# Side-chain swaps in a minibinder against a MobA-like NTP transferase domain

The target was a MobA-like NTP transferase domain-containing protein from the Patescibacteria group.

Target sequence: MKKIKTSVYWKNMESKNKIRIVILAAGKGTRMKSEMPKVLVKLNGKPMIRHLLDSVHKSNIDEKPIIVVGYKKEEIMKELGDKYQYVVQEEQLGTGHAVMSAESILLNNTDNIMVLPSDHPFISPETIKKLSEKHLESGAKITMATTKLPDFEGWRSAFYTSFSRIVRDENSKIIKDVQFRDTNEEEKKITEVNPIYFCFEAKWLWKKLKTLKTDNDQKQYYLTDVIKIAMEENQKIESINIDAHEALAANSQEELEILEKLIV

Starting binder: MQELLDEAREVFEILFEEAENEDERWYVAFAYLQFRENARSASDEEELEEIAESYFEAADEFKRERRRRNRRR

In silico complex, binder last:
Amino acid sequence: MKKIKTSVYWKNMESKNKIRIVILAAGKGTRMKSEMPKVLVKLNGKPMIRHLLDSVHKSNIDEKPIIVVGYKKEEIMKELGDKYQYVVQEEQLGTGHAVMSAESILLNNTDNIMVLPSDHPFISPETIKKLSEKHLESGAKITMATTKLPDFEGWRSAFYTSFSRIVRDENSKIIKDVQFRDTNEEEKKITEVNPIYFCFEAKWLWKKLKTLKTDNDQKQYYLTDVIKIAMEENQKIESINIDAHEALAANSQEELEILEKLIV
Amino acid sequence: MQELLDEAREVFEILFEEAENEDERWYVAFAYLQFRENARSASDEEELEEIAESYFEAADEFKRERRRRNRRR
């Protein structure tokens, strides 16, 4: 009854409620105009990916997150070392394809998968925890972070056309994410915007990734198309709110310099 | 196309310098970074022009609000 039974019991519970973190780091980052991979370009003296990884470690959600690598993978592995699992995205065919690369490690080994992009360095450990907790407590197929703006008045009108809108029904159920161009007048007024950072039920995710098509202009498998499928299927989707500060990303040296101005 | 991006950068620099507090600086930067992401995702030149016009209009509103605050002082 003692340690052996308790150990087996906890092992079964942990596997059933397990979250594994997948970090998308395969992109070339050509707009950075650097010979090094985008994620290793320094933000305030520290490689951009290390800002994210520090938050992942402090969250205590996954001891050994999976890093999806591609472009210059040897440099990334040398920098980060053996504290992580690595999977190789052989061809950069989109964010959904990057997540597919992790299936070989994660299939039947976790109930839930959190996907974090490596070019969003400001997510906090608290947000990672909150996203995990909301996902596990709700049993949702997808849990996501959204930015909730106070209004679109005055200078905040700069955001009015910039974001998609999270549409909810009368019971606050998330039913669609509508690009601004496709919004009606009531939807334009919605101040919950821009889903980012996602946690998925793993079995459902692997199944839906196999259904993705590349009929978009970029001929790529986008992870956001999986989210669209969930909304069309009326799946349970939950959210947490984050501040705009946590949603910032950098995709060029110019944008990285802007982020550095904000940190100081 | 590049002319619109250069103009938007110049506008951003002006707004960032004019921001009065940390919240305004964060939001001015957020708006510009979101504009750049939207511009990268534009499917054609017409969409890019719409995105740029929206950004410039919002920047003008920021400047008008700034002037209103200064007159009250």

Nobody measured binding here; every structure and outcome came from a prediction model.

## Design 1: tryptophan 26 to isoleucine, glutamate 37 to alanine, glutamate 61 to valine

The way I saw it, these binder swaps were a large predicted gain, and they gave the new working design. On helix 2, Trp26 had lain against the target's Phe122, His245, Leu248 and Leu262, while Ile26 met only Ala244 and His245. Ala37 lost a marginal contact, and on helix 3, Val61 moved from the target's Gly154 to Ala158. Neighboring Phe30 picked up the target's Thr147 and Ala247, so less bulk may have let helix 2 settle, though no swap could take sole credit.

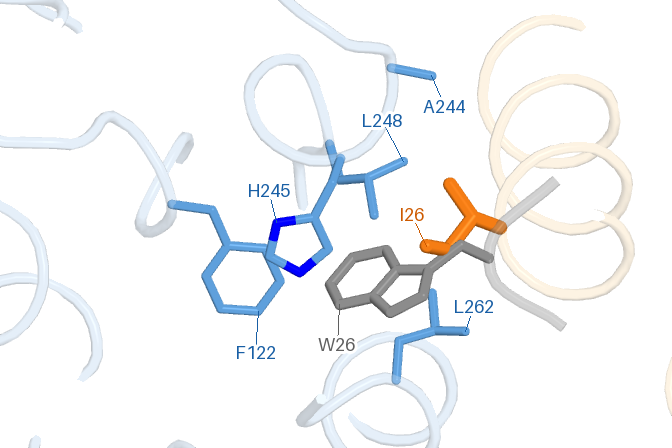
Tryptophan 26 to isoleucine near target Ala244, His245 and Leu248, with the old side chain gray, the new orange and the target's residues blue. Dashes in these pictures mark polar contacts in a single prediction; the text follows the consensus of the predictions, so the two can differ.

## Design 2: tyrosine 27 to asparagine, leucine 33 to alanine, glutamate 47 to leucine

Given these swaps, the model expected greatly diminished binding and could not place the binder reliably. Tyr27 had covered the target's Leu149, Trp155, Arg156 and Phe159, Leu33 had touched its Glu255, and Glu47 had paired with its Arg181. Giving up both nonpolar surface and a salt bridge was a plausible cause.

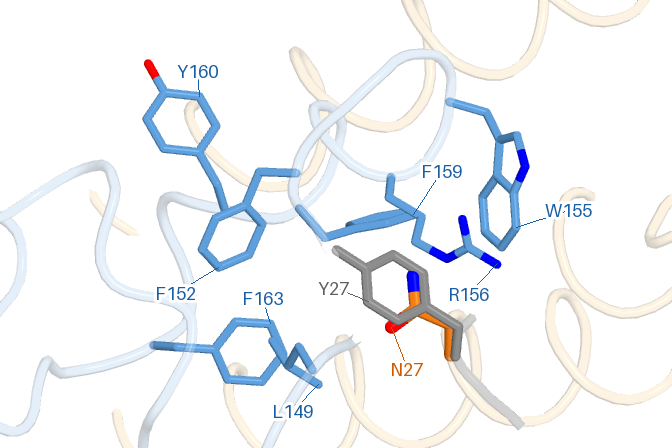
Tyrosine 27 to asparagine, overlaid on the earlier pose near target Leu149, Trp155 and Phe159.

## Design 3: tyrosine 27 to glutamate, leucine 33 to tryptophan, alanine 59 to leucine

Against the working design, the predicted outcome was a heavy loss. Glu27 kept the target's Trp155 and formed a salt bridge with Arg156, but lost Leu149 and Phe159. Trp33 reached further than leucine, meeting the target's Ile258 and Leu259 and hydrogen-bonding to its Ala249 backbone. Position 59 stayed off the interface. I suspected the new contacts could not repay the loss of the tyrosine ring.

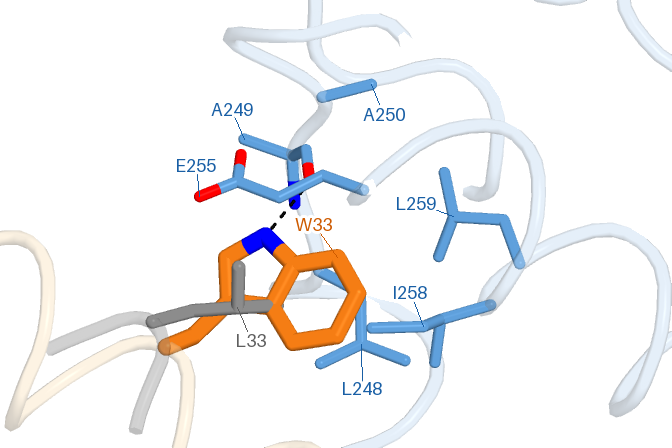
Leucine 33 to tryptophan beside target Ala249, Glu255, Ile258 and Leu259.

## Design 4: alanine 31 to tryptophan, asparagine 38 to glutamine

With these applied, predicted binding was roughly maintained, and neither was kept. Trp31 retained the target's Phe159 and added Ser162, but Gln38 lost asparagine's hydrogen bond to that serine's backbone, and the binder's Phe30 shed some packing. The changes may have cancelled out.

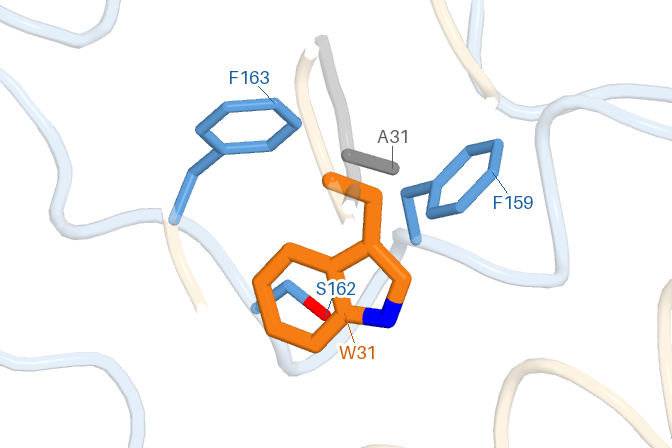
Alanine 31 to tryptophan beside target Phe159, Ser162 and Phe163.

## Design 5: glutamate 24 to valine, leucine 33 to glutamine

Predicted affinity declined steeply from the working design, with no trustworthy pose. Glu24 had rested on the target's Trp155, and Leu33 on its Glu255. A polar amide may have suited position 33 poorly, given the target's leucines nearby, though valine also favors helices less than glutamate does.

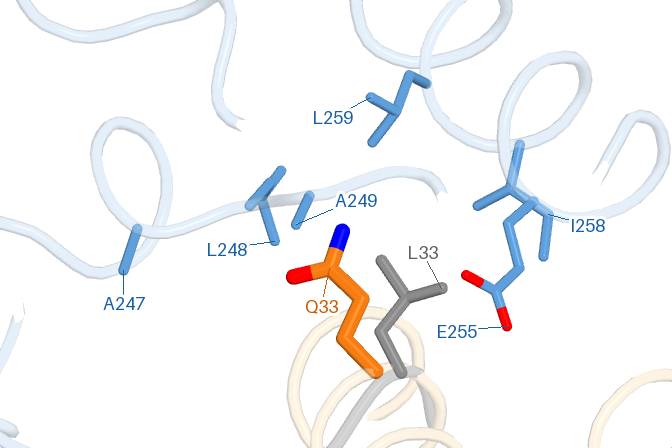
Leucine 33 to glutamine, overlaid on the earlier pose near target Leu248, Glu255 and Leu259.

## Design 6: alanine 31 to arginine, leucine 33 to phenylalanine

I read this pair as a large predicted loss, and the docking was uncertain. Arginine put a charge where Ala31 had touched the target's Phe159, and a rigid ring replaced Leu33 beside its Glu255. Since position 31 had accepted tryptophan, size alone there seemed an unlikely cause.

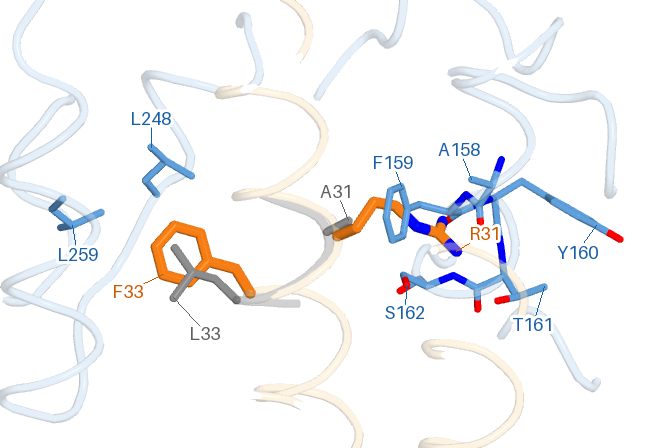
Alanine 31 to arginine and leucine 33 to phenylalanine, overlaid on the earlier pose near target Phe159, Leu248 and Leu259.

## Design 7: glutamate 24 to arginine, serine 54 to alanine

The model expected essentially unaltered binding, so the working design stood. Arg24 leaned on the target's Trp155 as glutamate had, suggesting that a long side chain mattered more than its charge. Ala54 settled against the target's Thr161, which serine had only grazed, without evident benefit.

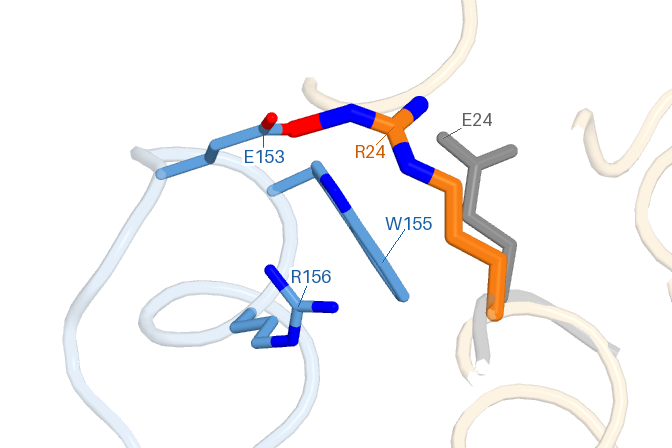
Glutamate 24 to arginine near target Glu153, Trp155 and Arg156.

## Design 8: phenylalanine 30 to isoleucine, arginine 36 to leucine

The predicted outcome was a gain, and both swaps joined the working design. Ile30 kept the target's Phe163 and Ala244, trading Thr147, Ala247 and Leu248 for Ala158 and Phe159. Leu36 gave up arginine's salt bridges to the target's Glu254 and Glu255 but packed against both, while the binder's Leu33 regained target Ile258. Exposed salt bridges often contribute little, so closer nonpolar packing may have outweighed them.

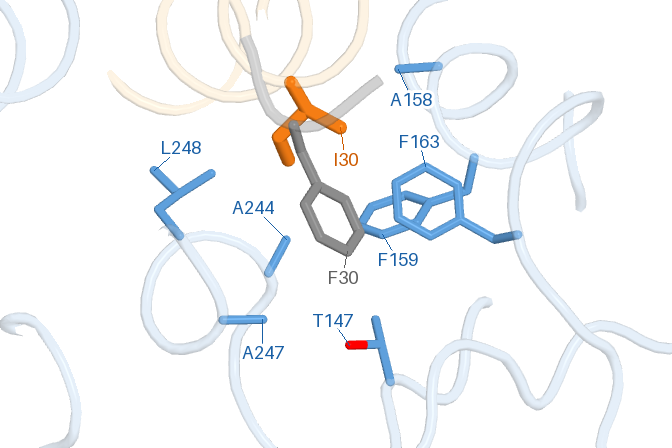
Phenylalanine 30 to isoleucine among target Ala158, Phe159, Phe163 and Ala244.

## Design 9: leucine 5 to lysine, glutamine 34 to histidine

With these applied, modelled binding was enhanced, and both were carried forward. Position 5, on helix 1, had no lasting target contact either way, and His34 only brushed the target's Ser162 and Phe163, where glutamine had packed. The contacts did not explain the gain.

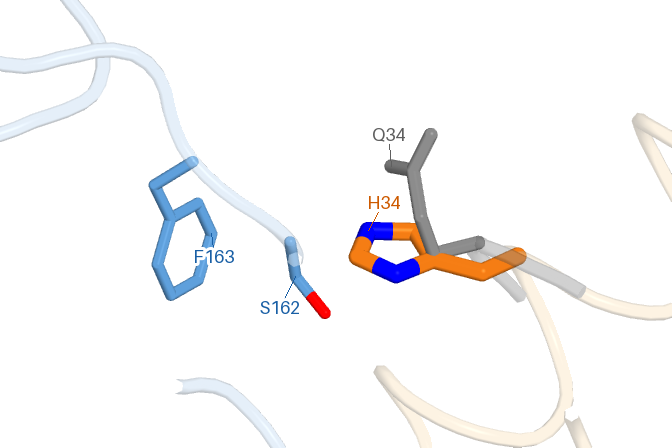
Glutamine 34 to histidine beside target Ser162 and Phe163.

## Design 10: phenylalanine 12 to arginine, isoleucine 26 to glutamine

Predicted affinity fell far below the working design's, and no dependable pose emerged. Phe12 had lain on the target's Ile258 and Lys261, and Ile26 on its His245. Both swaps made nonpolar contacts polar, and arginine may also have been repelled by that lysine.

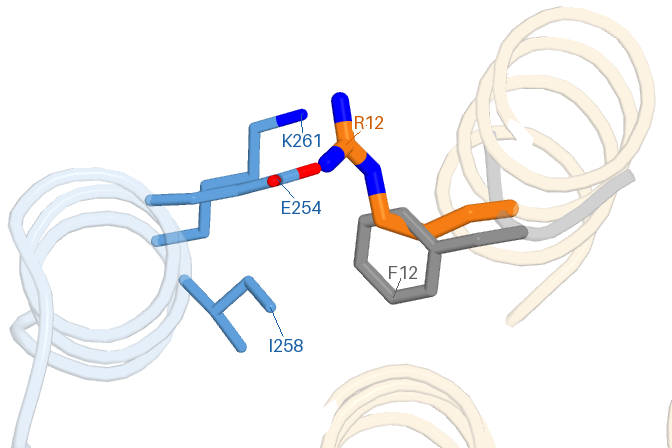
Phenylalanine 12 to arginine near target Glu254, Ile258 and Lys261.

## Design 11: phenylalanine 16 to tryptophan, tyrosine 32 to threonine

As I saw it, this was a major predicted loss. Trp16 still met the target's Lys261 and Leu262, and Thr32 still met its Ile258. Further along, however, the binder's Asp23 lost its hold on the target's Trp155 and Arg156. The altered sizes may have disturbed how the helices sat.

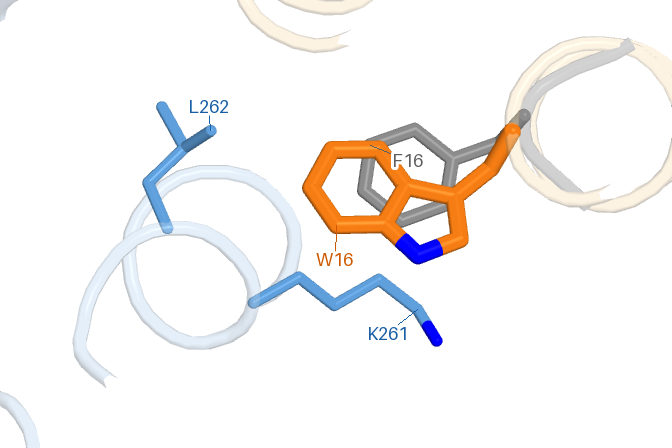
Phenylalanine 16 to tryptophan beside target Lys261 and Leu262.

## Design 12: glutamate 13 to phenylalanine, glutamate 22 to aspartate

Given these swaps, the model expected much weaker binding. Phe13 touched the target's Lys261 but could not replace glutamate's salt bridge to it. Asp22 lost a faint contact with the target's Leu262, and the binder's Leu33 slipped off target Leu259. The broken charge pair or aspartate's poorer helix preference could have been responsible.

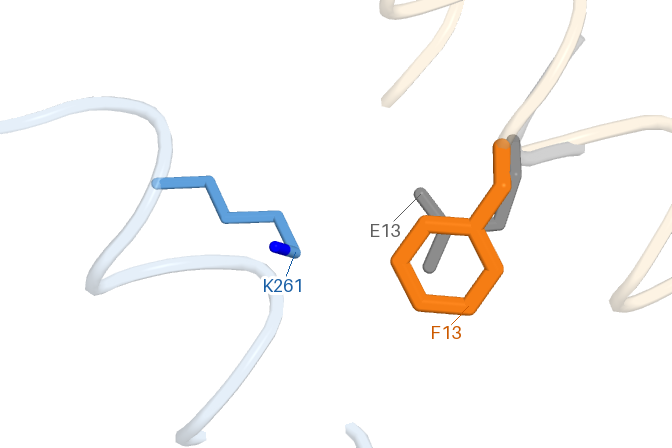
Glutamate 13 to phenylalanine beside target Lys261.

## Design 13: glutamate 24 to tyrosine, alanine 29 to phenylalanine, glutamate 65 to aspartate

Compared with the working design, the prediction was a large loss, with the binder's placement in doubt. Glu24 and Glu65 had both touched the target's Trp155, and Ala29 had sat against its Leu262. My guess was crowding, since a ring needs far more room than alanine's methyl group.

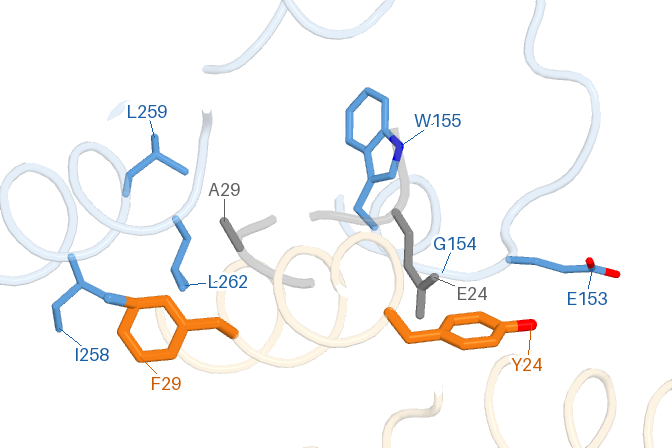
Alanine 29 to phenylalanine and glutamate 24 to tyrosine near target Trp155, Ile258 and Leu262.

## Design 14: tyrosine 32 to phenylalanine, leucine 33 to methionine

With this pair applied, predicted binding was sharply reduced. Phe32 kept the target's Ile258, and Met33 kept its Glu255, Ile258 and Leu259. Elsewhere, the binder's Asp23 lost its salt bridge to target Arg156, and Tyr27 lost target Ala244. The local contacts did not explain so large a drop from conservative swaps.

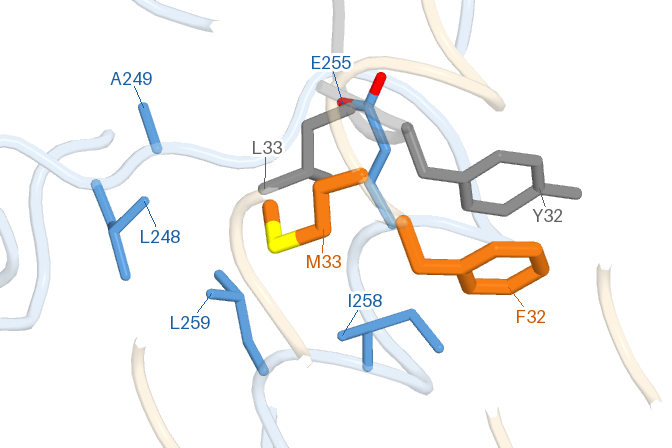
Leucine 33 to methionine and tyrosine 32 to phenylalanine near target Glu255, Ile258 and Leu259.

## Design 15: arginine 25 to serine, tyrosine 27 to glutamine, glutamate 65 to glutamine

Computed affinity declined greatly, and the binder shifted. Gln27 hydrogen-bonded to the target's Trp155 but abandoned Leu149, Phe159 and Ala244. Gln65 lost the target's Gly154 and Trp155, while Ser25, like arginine, only skimmed its Leu262. As with the earlier polar replacements, the missing ring at 27 was my main suspect.

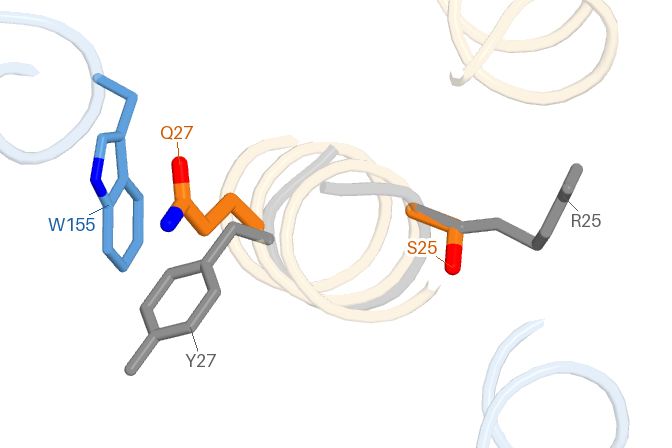
Tyrosine 27 to glutamine and arginine 25 to serine near target Trp155, with the old binder overlaid on the new pose.

## Design 16: glutamate 22 to aspartate, alanine 29 to leucine

I took this as a large predicted loss, with no convincing pose. Glu22 had grazed the target's Leu262, and Ala29 had packed against it. Crowding at 29 fitted both leucine and phenylalanine, but Asp22 had also appeared in a much weaker design, so the blame stayed uncertain.

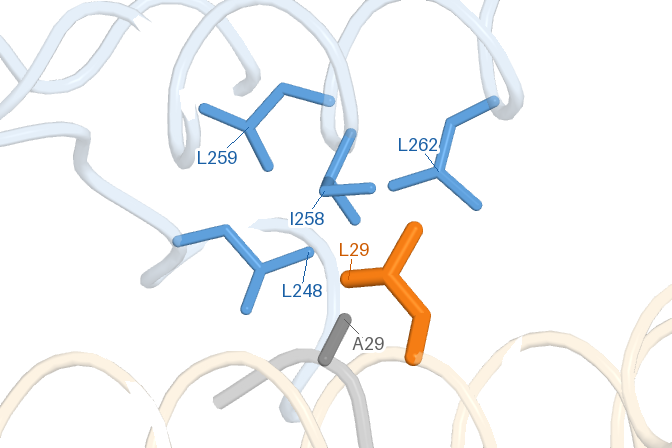
Alanine 29 to leucine near target Leu248, Ile258, Leu259 and Leu262.

## Design 17: phenylalanine 16 to isoleucine, aspartate 23 to alanine, leucine 36 to glutamate

The model expected severely diminished binding and could not settle on a pose. The swaps removed Phe16's ring from the target's Lys261 and Leu262, and Asp23's salt bridge to its Arg156. Glu36 also put negative charge where leucine had touched the target's Glu254 and Glu255, probably inviting repulsion.

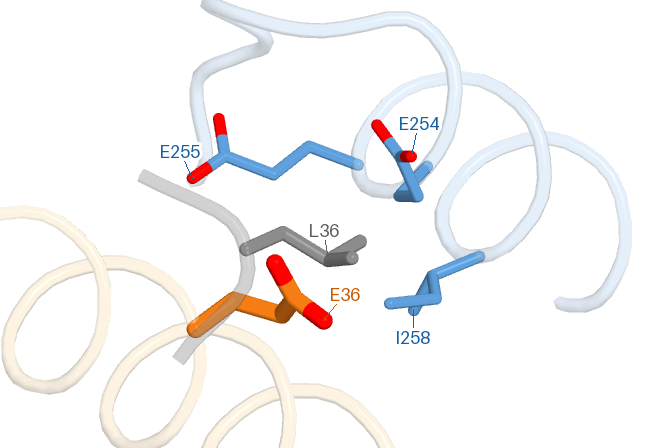
Leucine 36 to glutamate near target Glu254, Glu255 and Ile258.

## What this target wants from a binder

The best overall was design 9, with a confidently modelled interface and far stronger predicted binding than the start. It carried Lys5, Ile26, Ile30, His34, Leu36, Ala37 and Val61.

Final binder: MQELKDEAREVFEILFEEAENEDERIYVAIAYLHFLANARSASDEEELEEIAESYFEAADVFKRERRRRNRRR

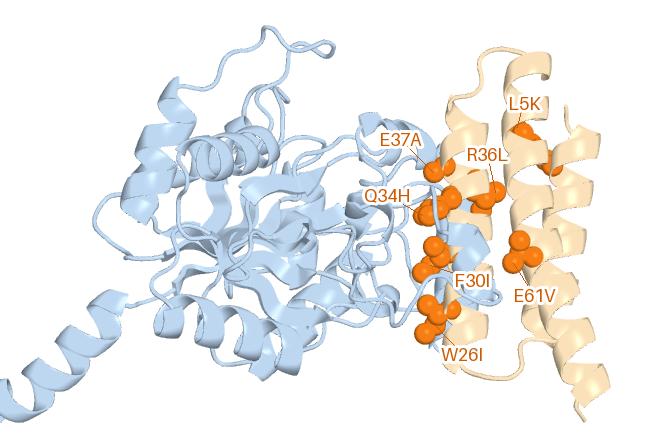
The final complex, with the target pale blue, the binder pale orange and side chains that differ from the start as orange spheres.

Every design combined swaps, so preferences at single positions remained inferences. The predictions favored a largely nonpolar face on binder helix 2. Tyr27 supplied a ring for the target's Trp155 and Phe159, supported by Val61 and Phe62 from helix 3. Medium aliphatic side chains suited 26, 30, 33 and 36, with Leu33 against the target's Ile258 and Leu259. Small Ala29 and aromatic Phe12, Phe16 and Tyr32 covered the target's stretch from Ile258 to Leu262. Around the edges, the binder's Glu13, Asp23 and Arg40 paired with the target's Lys261, Arg156 and Glu255, respectively.

The predictions argued against polar residues at binder positions 12, 26 and 27, bulk at 29, and an acid at 36. Every design that replaced Leu33 also fared much worse, even with methionine. Positions 24, 31, 38 and 54 showed some tolerance, but extra contacts alone did not guarantee better predicted binding.